The binder covered a mixed surface of MlaC, a phospholipid-binding protein from Oceanospirillaceae: its first helix lay along hydrophobic side chains, largely from the target's helices, while its last helix reached a strand region and several arginines.

Target sequence: MLGRFIFLATLLMGTLSPAQANWDSASQIMETATADMLALVNDERLRQPENVDELMGEIDKLVGESVDFEYIAKSIMGKYYRRASDKEVADFAVVVKSTLLRTYAKAVVGFNFKEFEIIPPVEQSPDPDKQIVNVNVSAEDGTVYSLLYYMVYKDDRWLLVNVVVDGINLRITFRNQFAGLMEQHGKIAKVIEQWSEAMSDKVSGA

Starting binder: MKQDFEAMGGTPLQAALLEILEDLYEELGLYGEFDPEEVFFLDAYLYEHGELPRSEADDELEDAFQRAYRR

All structures and effects described here came from computational prediction, so real binding may differ. Each design was built on and compared with the reference, the best design up to that point. Residues cited with numbers below 70 belong to the binder, and the rest to MlaC.

## Design 1: positions 30, 57 and 59

This design had tyrosine in place of Leu30, glycine in place of Ala57 and serine in place of Asp59. Leu30 had rested against the target's Gln177, Gly180 and Leu181, Ala57 had grazed Gly78 and Lys79, and Asp59 had met Ser75. The predicted effect was strongly negative, with no reliable placement of the binder. Tyrosine may have crowded its site, or glycine loosened the last helix.

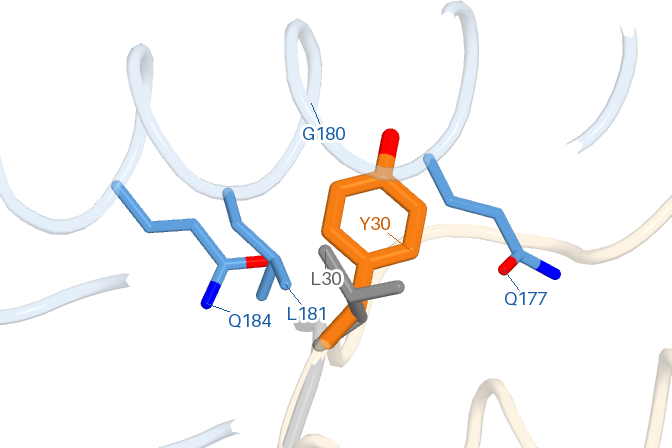
Tyrosine (orange) in place of Leu30 (gray), with target Gln177, Gly180, Leu181 and Gln184 in blue. Only one of the repeated predictions is pictured each time, with dashes for its possible hydrogen bonds; the discussion ignores those that don't recur across predictions.

## Design 2: positions 21, 40 and 52

Alanine went in place of Leu21 and Leu52, and valine in place of Phe40. Leu21 had touched MlaC's Leu170, Thr173 and Phe174, Leu52 had met Ile172, and Phe40 had brushed Ile168. The predicted effect was negative. Ala21 made only a backbone hydrogen bond to Gln177, and the other two had no lasting contact, suggesting a cost in hydrophobic packing.

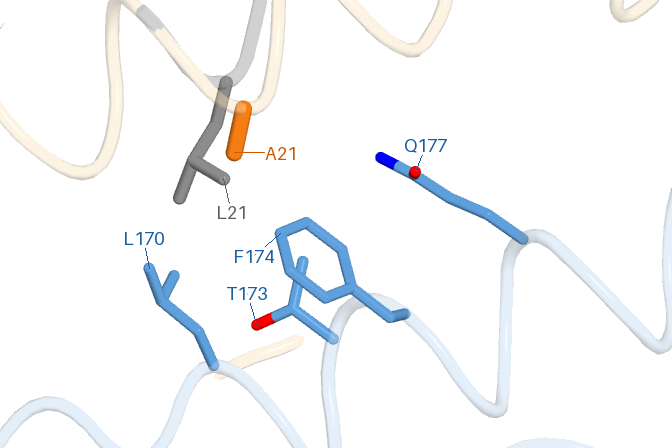
Alanine in place of Leu21, beside target Leu170, Thr173, Phe174 and Gln177.

## Design 3: positions 14, 28 and 59

Lysine stood in place of Gln14, phenylalanine in place of Leu28 and histidine in place of Asp59. On the target, Gln14 had hydrogen-bonded to the Asp166 backbone, Leu28 had nestled against Gln177, Leu181 and Trp195, and Asp59 had touched Ser75. Together they had a strongly negative predicted effect. No dependable complex emerged, leaving the responsible replacement unclear.

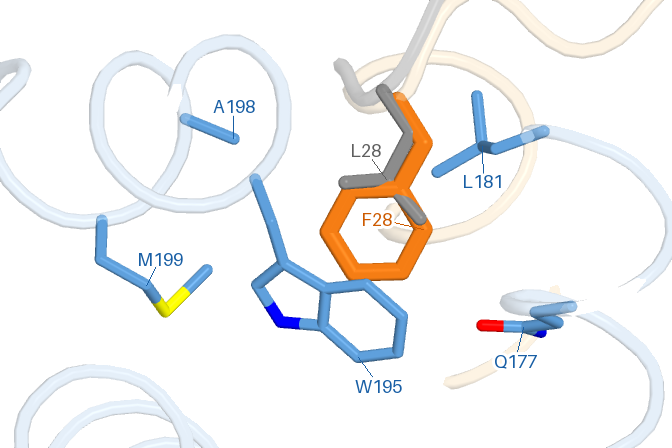
Phenylalanine in place of Leu28, near target Gln177, Leu181 and Trp195.

## Design 4: positions 28 and 65

Phenylalanine in place of Leu28 returned, now with tryptophan in place of Phe65, which had lain on the target's Lys130, Tyr150 and Val152. The effect was predicted to be negative. Both kept their partners, with Phe28 adding Ala198 and Trp65 adding Met151 and Val161. The extra bulk may have strained the fit despite touching more surface.

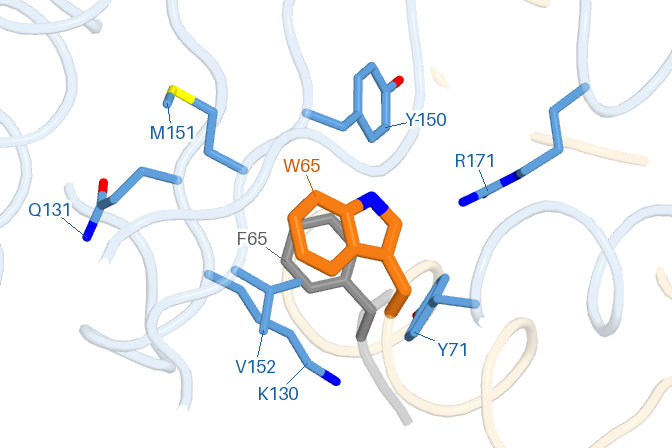
Tryptophan in place of Phe65, near target Lys130, Tyr150, Met151 and Val152.

## Design 5: positions 13 and 60

The replacements were alanine in place of Leu13, which had sat among MlaC's Phe111, Tyr145 and Val165, and aspartate in place of Glu60, a salt-bridge partner of Arg82. The predicted effect was large and negative, and the binder's position became uncertain. The shorter side chains may have removed a hydrophobic anchor, stretched the salt bridge, or both.

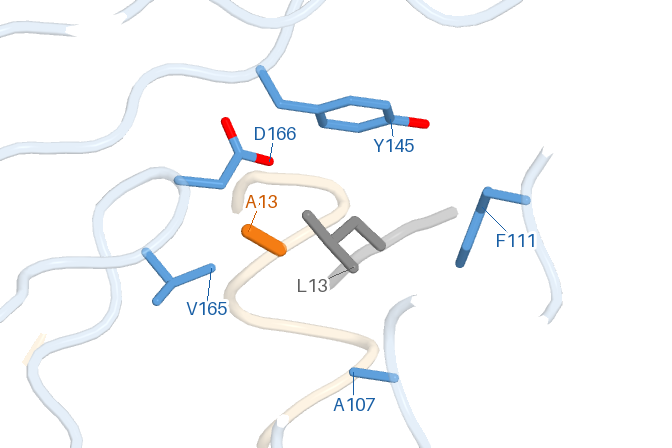
Alanine in place of Leu13, overlaid on the reference pose near target Phe111, Tyr145 and Val165.

## Design 6: position 65

The sole replacement was alanine in place of Phe65, the ring on the target's Lys130, Tyr150 and Val152. Its predicted effect was positive, and this design became the reference. Ala65 touched Ile132 and Tyr150, while binder Pro53 reached Lys79 and Glu60 reached Lys130. A large ring at position 65 may have suited these strands poorly in this arrangement.

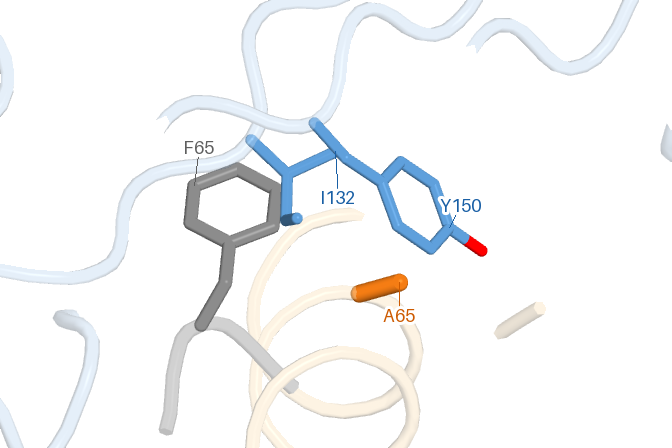
Alanine in place of Phe65, with the earlier binder overlaid on the new pose beside target Ile132 and Tyr150.

## Design 7: positions 31, 46 and 54

Isoleucine went in place of Tyr31, aspartate in place of Leu46 and proline in place of Arg54. Tyr31 had leaned on MlaC's Gln184, Leu46 had no regular partner, and Arg54 had skimmed Arg175. The predicted effect was neutral, so the reference stayed. Pro54 met Lys74, but binder Asp58 and Glu60 lost salt bridges. Ile31 retained the hydrogen bond to Gln184, which used the binder's backbone and so needed no ring.

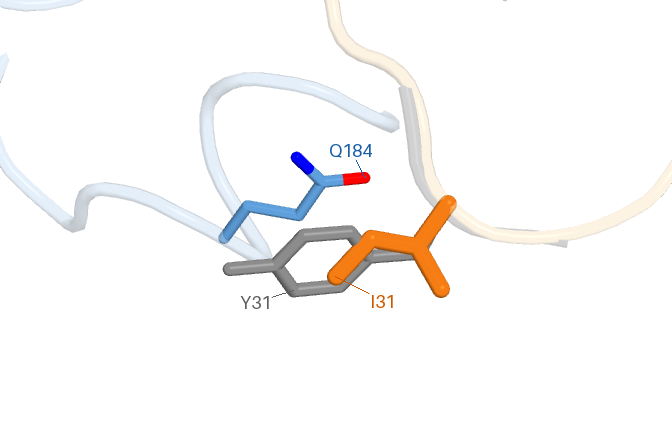
Isoleucine in place of Tyr31, beside target Gln184.

## Design 8: positions 39 and 51

This design carried alanine in place of Val39 and phenylalanine in place of Glu51. Val39 had lightly touched the target's Ile168 and Thr173, and Glu51 had grazed Lys79. A negative effect was predicted. Ala39 met Thr173 and formed a backbone hydrogen bond with Asn169, while Phe51 found no steady partner. Losses elsewhere, including binder Asp58's salt bridge to Arg175, may have outweighed the new bond.

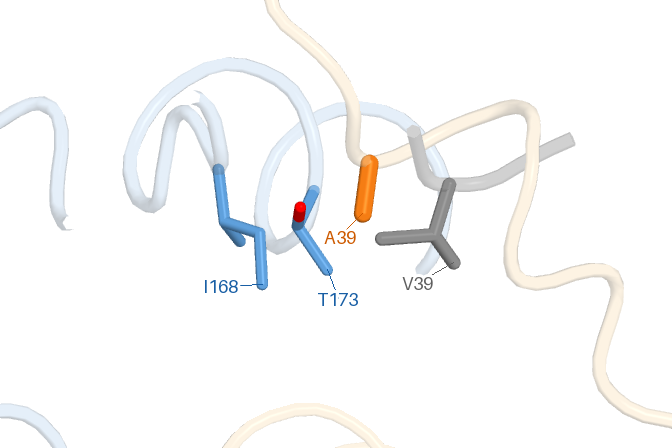
Alanine in place of Val39, beside target Ile168 and Thr173.

## Design 9: positions 47, 51 and 52

Phenylalanine stood in place of both Tyr47 and Glu51, and glutamate in place of Leu52. Tyr47 had made no lasting target contact, Glu51 had brushed Lys79, and Leu52 had rested on Arg175. The predicted effect was positive, and all three were carried forward.

The binder shifted. Phe47 settled against MlaC's Lys130, Ile132, Tyr150, Val152 and Val161, Glu52 formed a salt bridge with Lys130, and Phe51 made only glancing contacts. Binder Val39 and Phe41 gained backbone hydrogen bonds to Asn169. Losing the hydroxyl plausibly made the ring at 47 easier to bury, although no replacement was tested alone.

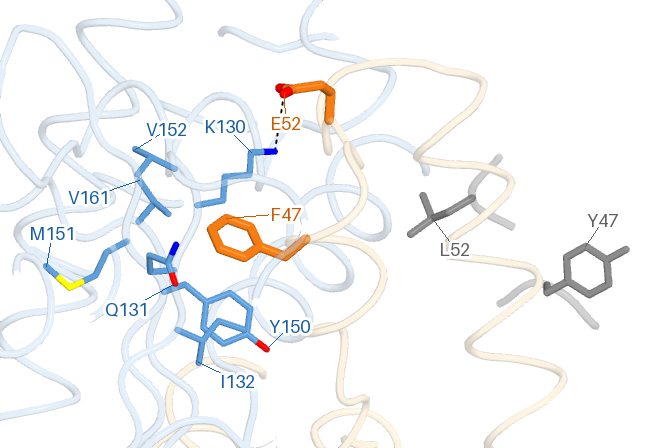
Phenylalanine in place of Tyr47 and glutamate in place of Leu52, with the earlier binder overlaid on the new pose near target Lys130, Ile132, Tyr150 and Val152.

## Design 10: position 66

Tyrosine went in place of Gln66, which had touched the target's Ile172 and hydrogen-bonded to Asn176. The prediction was essentially unchanged, and the replacement was not kept. Tyr66 stayed on Ile172 without the hydrogen bond, suggesting that this bond mattered little.

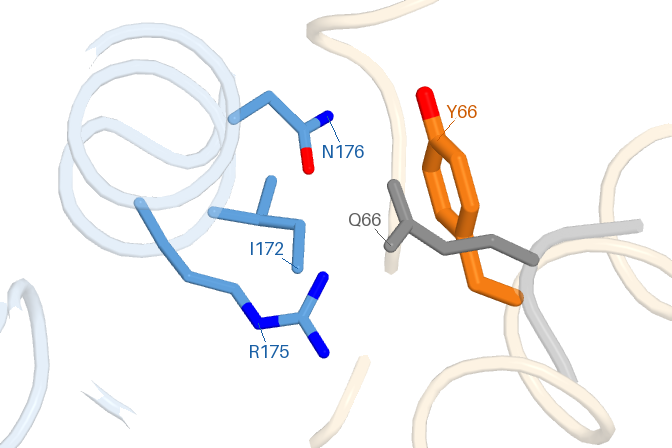
Tyrosine in place of Gln66, near target Ile172, Arg175 and Asn176.

## Design 11: positions 31 and 54

Glutamate stood in place of Tyr31, the neighbour of MlaC's Gln184, and glycine in place of Arg54, which had lain against Tyr81 and the like-charged Lys74. The pair's predicted effect was negative. Glu31 kept the Gln184 contacts, and the Gly54 backbone hydrogen-bonded to Arg82. Binder Glu62 left Ile172, but the contacts offered no clear explanation.

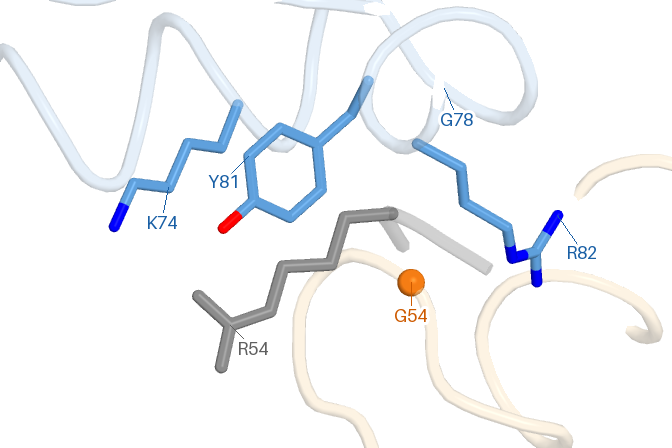
Glycine in place of Arg54, near target Lys74, Gly78, Tyr81 and Arg82.

## Design 12: positions 31 and 39

Glutamate in place of Tyr31 was now paired with alanine in place of Val39, which had pressed on the target's Ile168 and Thr173. Here the predicted effect was negative. Glu31 still held Gln184, whereas Ala39 retained only its backbone bond to Asn169. Lost packing may have contributed, as may the new charge at position 31.

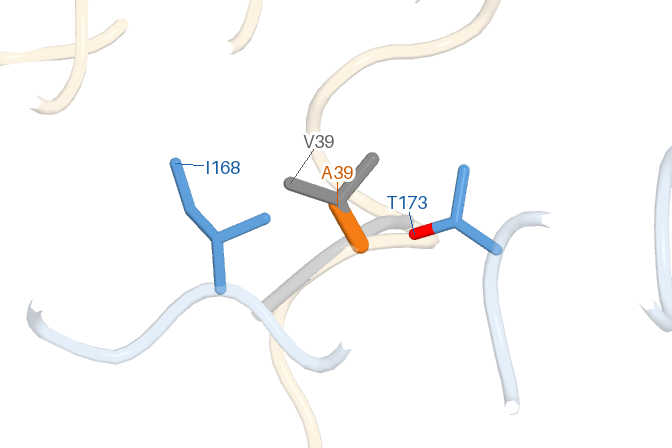
Alanine in place of Val39, next to target Ile168 and Thr173.

## Design 13: positions 54 and 65

This design combined glycine in place of Arg54, beside MlaC's Lys74 and Tyr81, with phenylalanine in place of Ala65, which no longer had a steady contact. The predicted effect was positive, making it the new reference. Gly54 again bonded to Arg82, and Phe65 now lay on Ile172 and Asn176 instead of the strands. The shifted pose had apparently given the ring a more suitable site. Removing charge repulsion with Lys74 may also have helped, though glycine had not ensured a gain in design 11.

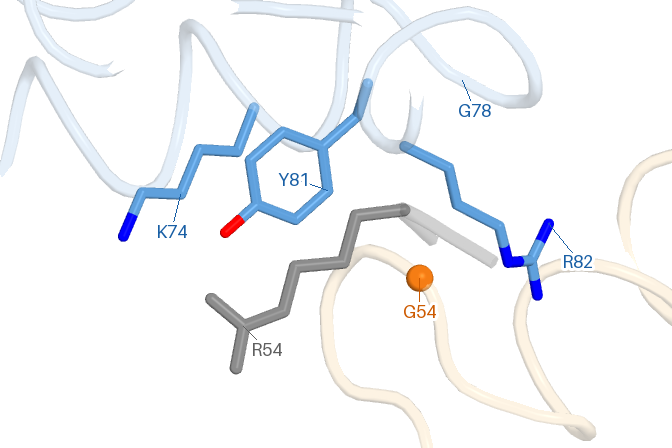
Glycine in place of Arg54, alongside target Lys74, Tyr81 and Arg82.

## Design 14: position 10

Tyrosine went in place of Gly10, a loop residue with no regular target partner. The predicted effect came out negative. Tyr10 found no partner either, while binder Thr11 lost Tyr145 and Leu13 lost Ala107. Glycine may have allowed a backbone shape that seated these neighbours.

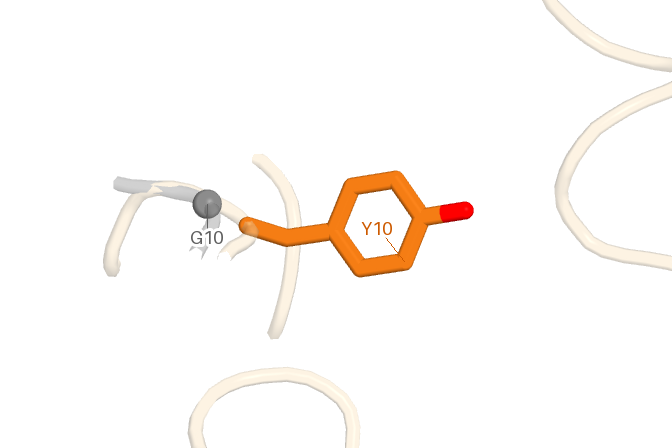
Tyrosine in place of Gly10, with no target residue near enough to show.

## Design 15: position 58

Asparagine stood in place of Asp58, which had formed a salt bridge with the target's Arg175. The predicted effect was strongly negative. Asn58 made no lasting contact, and binder Phe51 slipped off Tyr71 and Ser75. Because asparagine is about the size of aspartate, the missing charge was the likely cause.

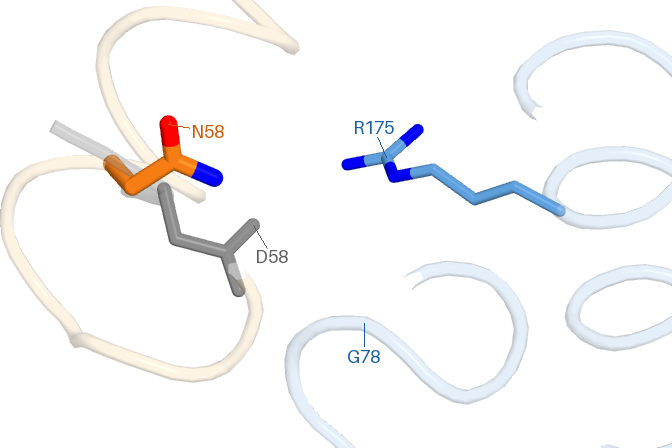
Asparagine in place of Asp58, near target Gly78 and Arg175.

## Design 16: positions 29 and 53

Glutamate went in place of Gly29, whose backbone had bonded to MlaC's Gln184, and tyrosine in place of Pro53, which had fitted against Tyr71, Lys74 and Tyr81. A large negative effect was predicted, without a trustworthy bound arrangement. Glycine and proline both shape loops in distinctive ways, so either replacement could have distorted the backbone.

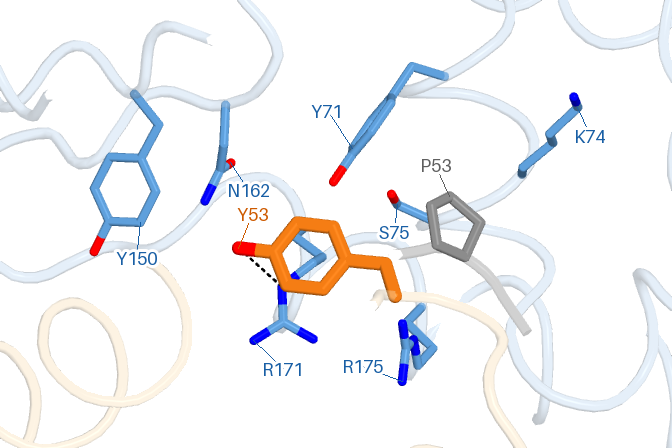
Tyrosine in place of Pro53, near target Tyr71, Lys74 and Ser75.

## What the predictions favored

Design 13 was the best overall, with a strongly positive predicted effect relative to the start. It carried Phe47, Phe51, Glu52 and Gly54, with the original Phe65 restored.

Final binder: MKQDFEAMGGTPLQAALLEILEDLYEELGLYGEFDPEEVFFLDAYLFEHGFEPGSEADDELEDAFQRAYRR

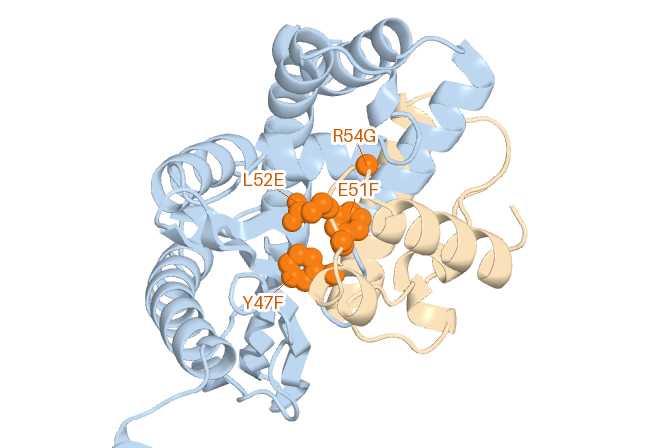
The final complex, with MlaC in pale blue, the binder in pale orange and side chains that differ from the start as orange spheres.

Along the binder's first helix, the predictions favored leucines at 13, 21 and 28, facing MlaC's Phe111, Phe174 and Trp195 respectively. In the middle, they favored valine at 39 against Ile168, and a nonpolar ring at 47 on the strands around Tyr150, together with an acid at 52 beside Lys130. In the last helix, the clearest preference was a negative charge at 58 for Arg175, while phenylalanine at 65 appeared useful once it faced Ile172.

Position 66 tolerated tyrosine, and position 31 accepted isoleucine, but both designs with glutamate at 31 fared worse. Although much of the evidence came from combined replacements, the predictions argued against trimming the leucine and valine anchors to alanine, enlarging Leu28 or Leu30, neutralizing Asp58, or putting larger side chains at Gly10, Gly29 and Pro53.